Mutational analysis of a minibinder against a PqqD family protein

The surface covered by the binder consists of several β-strands, the adjoining loops and a patch of neighbouring helices on the target, a PqqD family protein from Hyphomicrobiales. The 80-residue minibinder lays helices across the strands, pairs its own strand with one of them, and extends a loop toward the helical patch. All structures and binding effects described here are computed predictions, and none has been measured in a laboratory.

Target sequence: MPVDAQCLANSARAYAVSYRRIDGLECNELPEGCVVYDQAREQVHYLNRTATAVLDLCDGNRDADAIADLLQSVFSLPTPPRSDVADCLAALASQGLIEHRP

Starting binder sequence: METEKEKYLKFIEDVLNGKIPVNEGLGYALILAYLVLEALEKGELEEGSFLILSIPKKDLEKMKEEIFEKIIEKIEKLNQ

This is the structural model for those sequences.
């Protein structure tokens, strides 16, 4: 039944966690990373090159697997860096730089 | 080959010479990036696969004058 397949796909998508950068952050580019000024929380964050790349990929449409696959492709890594990306996303979320939907 | 710190110090010099516009966040960026690069250089901080280091704005403001003096001294030495 086409309706059943579409309903199952919608349910799976509703459980996927995507990541989106919080609005209002001031990102200051550096030669090898960035510094993010969160004026609302009065916090300043240093991100190295790889953490910056993860943050840039948080556009509201990507889950952790998609981000890891893109990093693998762009940087020609032997395997997707799933554990490192998951850890980075958790750290970004804990600092209030990104949000996700369970 | 140019080090991460040398690239950063040249970026700061461009800011101080007016080649890069200054805003409030950029001032904090200069201070925090300098502290992180010093800590990495001294082995007091490990970078790993990714590095995110966060600090309250008020703590950076307390260090502002001291750190800028150190940054300027290092830029002057780099240009000699």

In the starting model, binder L51, L53 and I55 form backbone hydrogen bonds with target N48, Y46 and V44. The binder's first helix meets target L30, P31 and E32, and its second helix covers target V35, Y37, V44 and Y46. Each trial mutates the running best, initially the starting design, and is compared with it. Residues belong to the binder unless marked as the target's.

Trial 1. With F11Y+L53I, the binder is predicted to end up binding about as well as before. Y11 rests on target L30 and P31 as the phenylalanine does, and I53 keeps the backbone pairing with target Y46. Both mutations are conservative, and neither is carried forward.

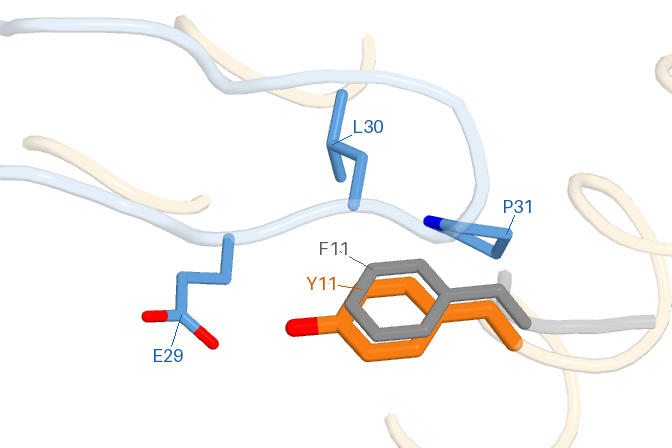
F11Y beside target E29, L30 and P31, with the old side chain in gray, the new one in orange and target residues in blue. Dashes in these pictures mark polar contacts in a single prediction; the text goes by what most predictions agree on, which may be fewer bonds.

Trial 2. The computed effect of I31L+S49P+E76K on binding is neutral. Positions 31 and 76 have no lasting contact with the target before or after. Proline gives up the hydrogen bond from S49 to target D84, but still lies against that residue and keeps the backbone hydrogen bond to target T50. The serine hydroxyl therefore seems dispensable. The running best is unchanged.

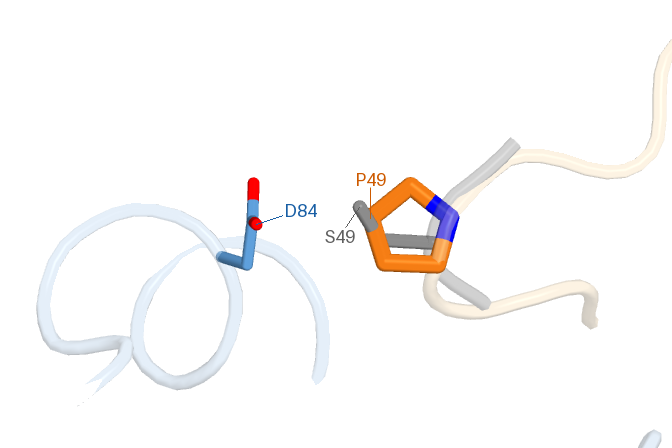
S49P beside target D84.

Trial 3. In the model, E24R+Y28E pushes binding essentially nowhere. R24 trades packing on target Y37 for a salt bridge with target E26 and a hydrogen bond to target Q39. E28 still touches target V44 but leaves target Y37, and N23 and G25 lose their hydrogen bonds to target E26. The gains and losses may cancel, and the pair is not kept.

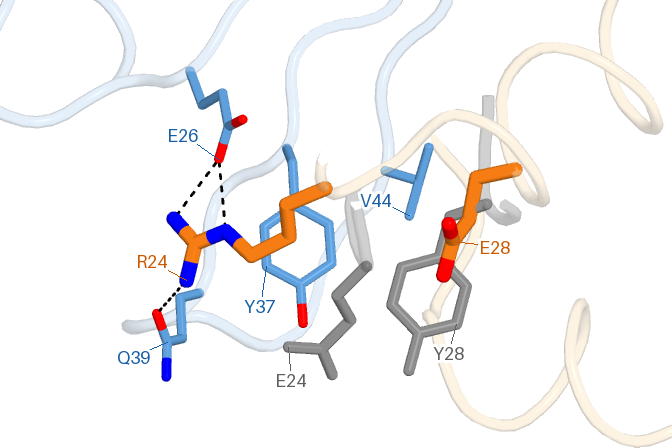
E24R+Y28E with target E26, Y37, Q39 and V44.

Trial 4. The predicted change in binding for A29V+S54Y is a decrease. V29 touches target N28 and V35, as alanine does. Y54 lies against target Q43, H45 and Q95 but lacks the serine's hydrogen bonds to H45 and Q95. Meanwhile L32 loses target V44 and H45, and A33 loses target Y46. Added bulk may unseat the second helix, although neither mutation is tested alone. Both are discarded.

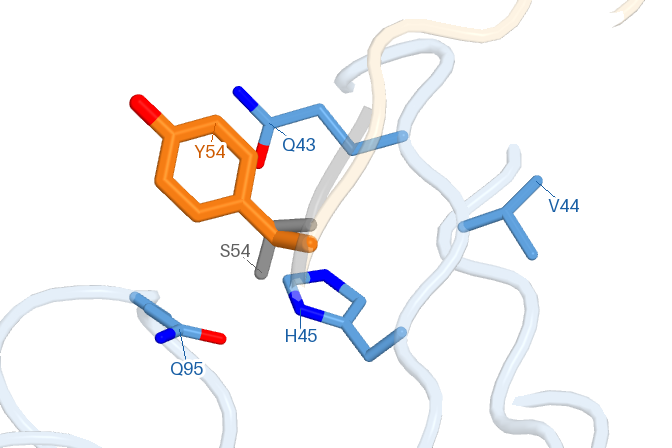
S54Y with target Q43, V44, H45 and Q95.

Trial 5. The E76K variant is expected to show binding on par with the running best. Position 76 lies in the third helix, where neither glutamate nor lysine engages the target, which probably explains why reversing the charge matters so little. The starting design remains the running best.

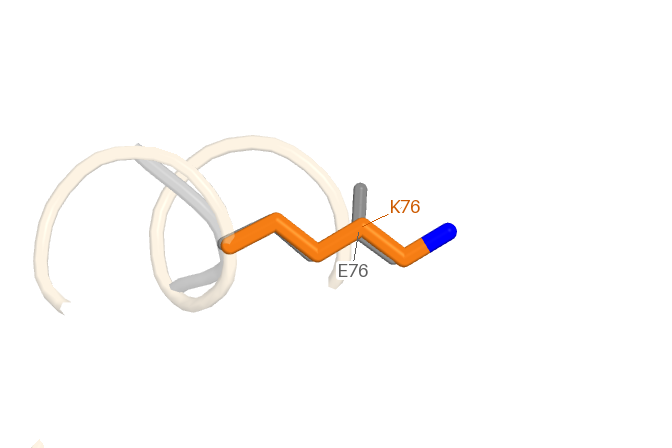
E76K, with no target residue close enough to be drawn.

Trial 6. As for Y28V+L60P, the binder ends up with far weaker predicted binding. V28 reaches target V44 but not target Y37, and P60 abandons the leucine's contact with target V44. Because trial 3 tolerates losing the ring at position 28, the likelier cause is the proline, which could also distort the third helix. The trial does not separate the two, and neither is kept.

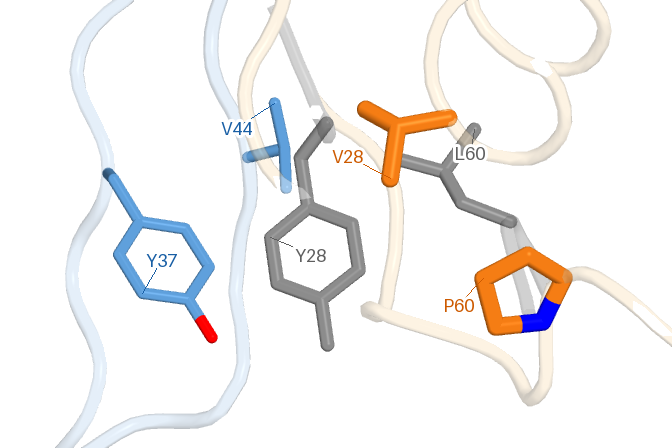
Y28V+L60P with target Y37 and V44.

Trial 7. The modelled effect of Y8L on binding is positive. In the first helix, Y8 rests on target L30, whereas L8 only grazes target L30 and P31, so its own contacts do not explain the gain. The smaller side chain may let the binder settle differently: L32 moves from target H45 to target V35, and backbone hydrogen bonds appear from E24 to target E26 and from S49 to target N48. Y8L enters the running best.

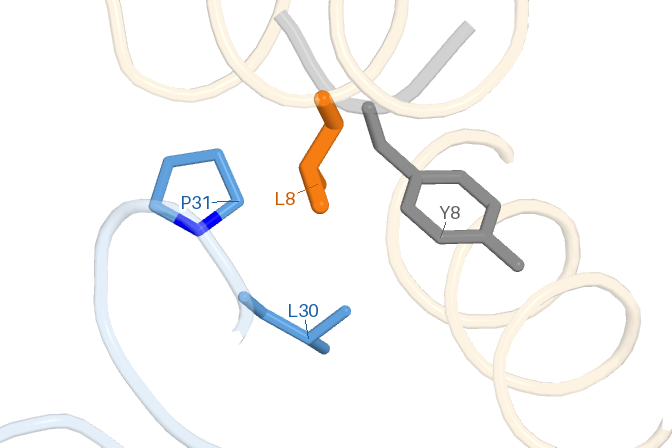
Y8L beside target L30 and P31.

Trial 8. I52Q+L53F pushes predicted binding downward. Q52 meets the same nonpolar target residues as isoleucine, L47, A91 and L92, and an amide plausibly pays a price for leaving water to sit among them. F53 keeps the backbone pairing with target Y46 but loses the packing that L53 makes there in the running best. Either strand mutation could be responsible, and both are dropped.

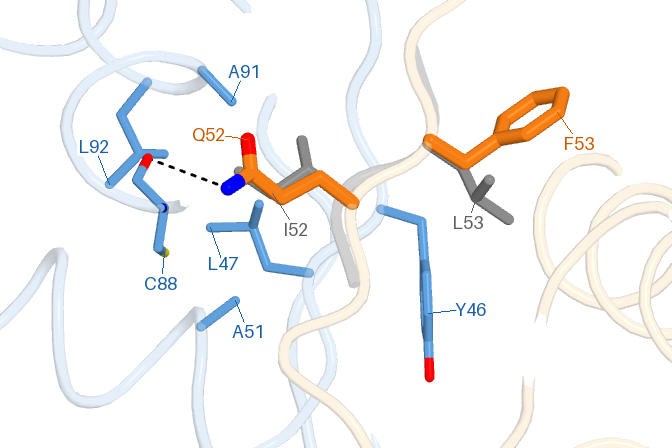
I52Q+L53F with target Y46, L47, A51, C88, A91 and L92.

Trial 9. For E24Y+Y28I+V36A, the computed change in binding is a decrease. Y24 loses the backbone hydrogen bond to target E26 and the contact with target Y37. I28 only brushes target V35 and V44, where tyrosine covers target Y37 and V44, and A36 scarcely reaches the valine's partner, target Y46. Thinner packing along the second helix is a reasonable explanation, with no single mutation identified as the cause. The running best stands.

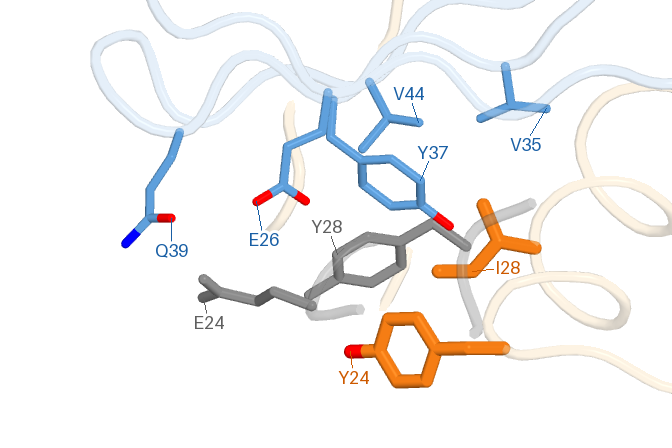
E24Y+Y28I with target E26, V35, Y37, Q39 and V44.

Trial 10. The F50Y+P56L+K57L variant is predicted to bind far more weakly than the running best. It cannot be placed reliably on the target, so only the old contacts offer clues. F50 sits in a largely nonpolar pocket that includes target V54, L71, P81, V85 and C88, where an added hydroxyl may fit poorly. P56 makes only glancing contact, while K57 hydrogen-bonds to target Y37 and pairs with the backbone of target E42. The individual effects are unresolved, and none of the mutations is retained.

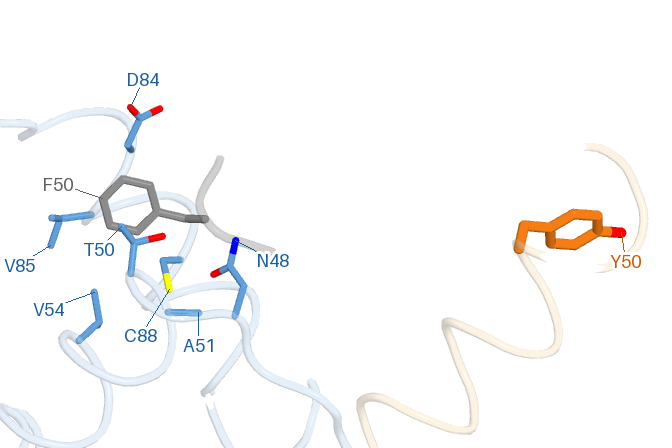
F50Y, laid onto the earlier design's pose, with target N48, T50, A51, V54, D84, V85 and C88.

Trial 11. With G48E+L53V, the binder ends up binding better in the model. G48 has no stable target contact, whereas E48 makes a backbone hydrogen bond to target N48. V53 keeps the strand pairing with target Y46 without the leucine's packing, while L32 and A33 regain target H45 and Y46, respectively. Replacing glycine may steady the loop, and valine suits a β-strand, but the credit cannot be divided. Both join Y8L in the running best.

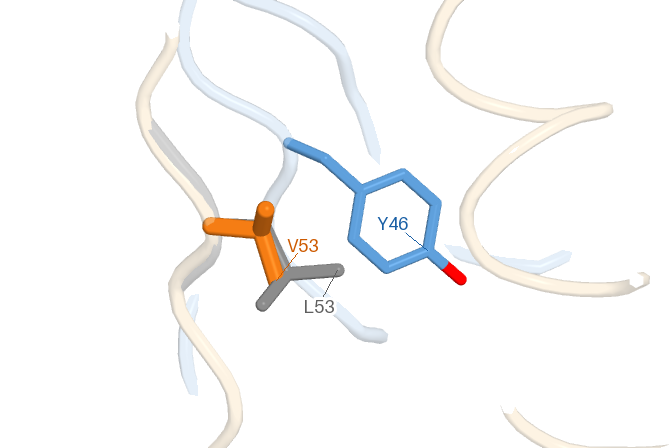
L53V beside target Y46.

Trial 12. The predicted effect of N23Y+L37N+P56T on binding is strongly negative. In its loop, N23 hydrogen-bonds to target E26 and N28, whereas Y23 holds no contact. N37 loses the leucine's faint contact with target E32 and Y46, and T56 stays as peripheral as proline. The bond from N23 to target E26 also disappears in trial 7, so its loss alone is an unlikely explanation. Asparagine may additionally weaken the second helix. The variant is set aside.

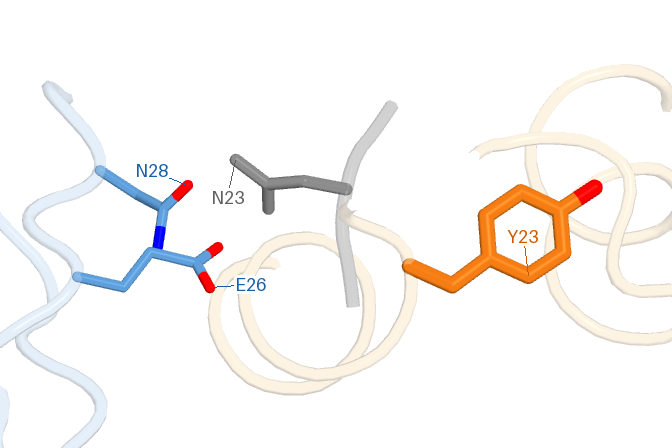
N23Y with target E26 and N28.

Trial 13. L32D pushes computed binding sharply downward. From the second helix, L32 lies across target V44, H45 and Y46. Aspartate retains the packing on target V44 alone and adds a hydrogen bond to the backbone of target Y46. That bond apparently cannot repay the loss of nonpolar contact and the cost of burying a charge. Leucine stays.

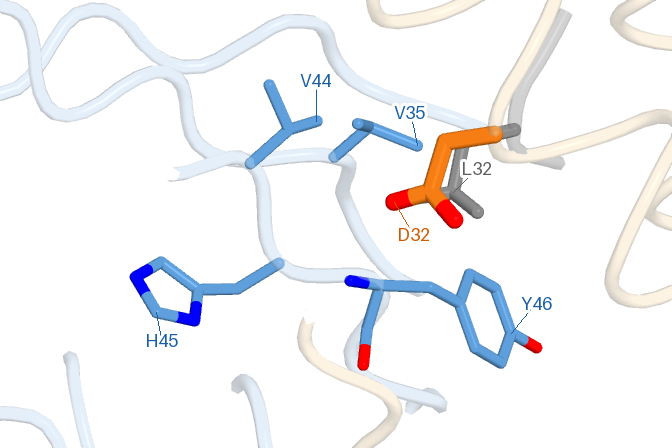
L32D with target V35, V44, H45 and Y46.

Trial 14. For F11Y+S49D, the predicted change in binding is essentially none. Y11 stays on target L30 and P31 and adds a hydrogen bond to the backbone of target E29. D49 keeps the backbone hydrogen bonds to target N48 and T50 but brings a negative charge near target D84. These effects may be small or may offset each other, and the running best is unchanged.

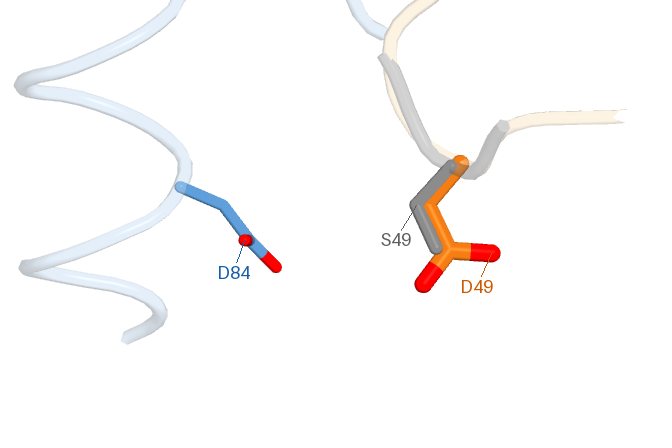
S49D beside target D84.

Trial 15. The E4A+G25S+S49D variant is expected to show stronger binding than the running best. A4 removes a like charge near target E32 and rests against that residue, while K7 regains its salt bridge to it. Where G25 offers only a backbone hydrogen bond to target E26, S25 hydrogen-bonds to target E26 and N28 and touches target Y37. D49 behaves as in trial 14, which suggests that the gain comes from E4A, G25S or both. All three are carried forward.

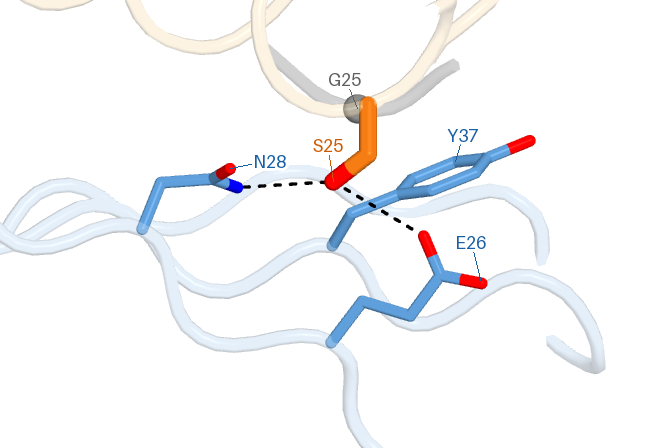
G25S with target E26, N28 and Y37.

Trial 16. As for L26F+D49S+V53D, the binder is predicted to end up binding far worse. F26 makes less contact with target N28 than leucine does. S49 removes the like charge near target D84, but the backbone hydrogen bond to target N48 is lost. D53 still pairs with target Y46, yet aspartate is a poor strand former and places a charge beside an aromatic residue. V53D is thus a plausible but unproven cause, and the running best stands.

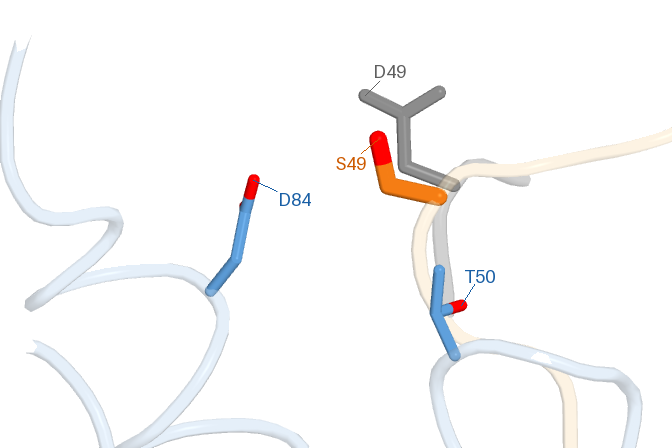
D49S with target T50 and D84.

Trial 17. The computed effect of D49S+I52A+V53I on binding is strongly negative. S49 and I53 preserve their backbone hydrogen bonds, and both residues are tolerated in earlier designs. A52 still touches target L47 and gains a backbone hydrogen bond to target Q95, but no longer reaches target L92. An underfilled nonpolar site is the likeliest explanation, though I52A is not tested alone. The mutations are not kept.

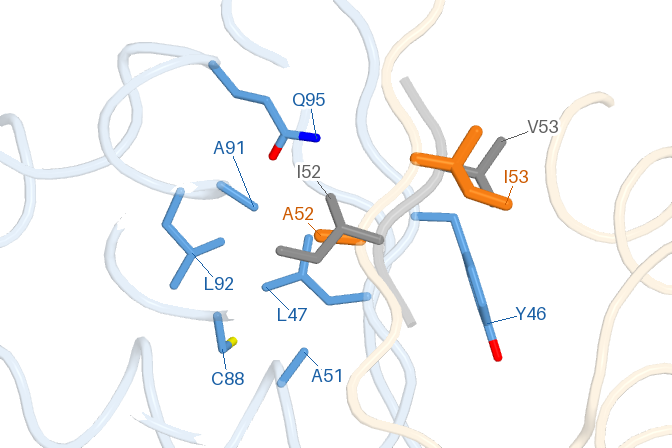
I52A+V53I with target Y46, L47, A51, C88, A91, L92 and Q95.

The best design overall comes from trial 15 and carries E4A+Y8L+G25S+G48E+S49D+L53V. Its predicted binding is far better than that of the starting design, and its interface is modelled with confidence.

Final binder sequence: METAKEKLLKFIEDVLNGKIPVNESLGYALILAYLVLEALEKGELEEEDFLIVSIPKKDLEKMKEEIFEKIIEKIEKLNQ

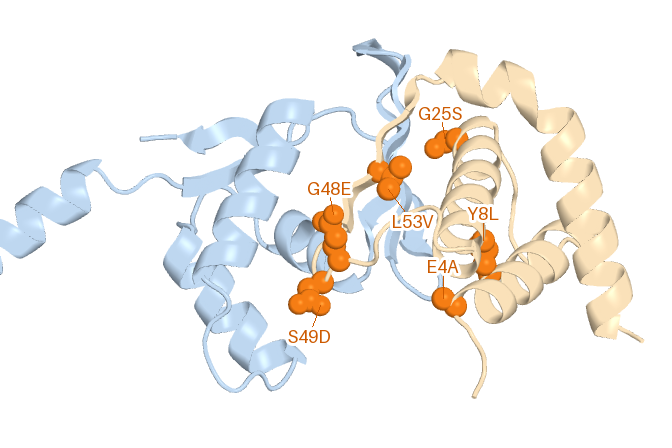
The final complex, with the target in pale blue, the binder in pale orange and side chains that differ from the start as orange spheres.

Against this target, the predictions favor a binder whose backbone at positions 51, 53, 55 and 57 pairs with target N48, Y46, V44 and E42, flanked by nonpolar packing. The clearest side-chain preference is for leucine over aspartate at position 32, against target V44, H45 and Y46. Combined mutations also support keeping F50 in the helical pocket, I52 against target L47 and L92, and L60 on target V44. Position 53 appears to suit an aliphatic residue, and the best design retains Y28 and V36 over target Y37 and Y46.

Around this core, the predictions favor leucine over tyrosine at position 8. As parts of combined changes, they also favor a small hydrogen-bonding residue at 25 facing target E26 and N28, an uncharged residue at 4 alongside K7 near target E32, and glutamate in place of glycine at 48. Positions 11, 49 and 76 appear tolerant of the substitutions tried. The models argue against a charge at 32 and, less directly, against a charge at 53, a polar or undersized residue at 52, proline at 60, and added bulk at 29 and 54 together.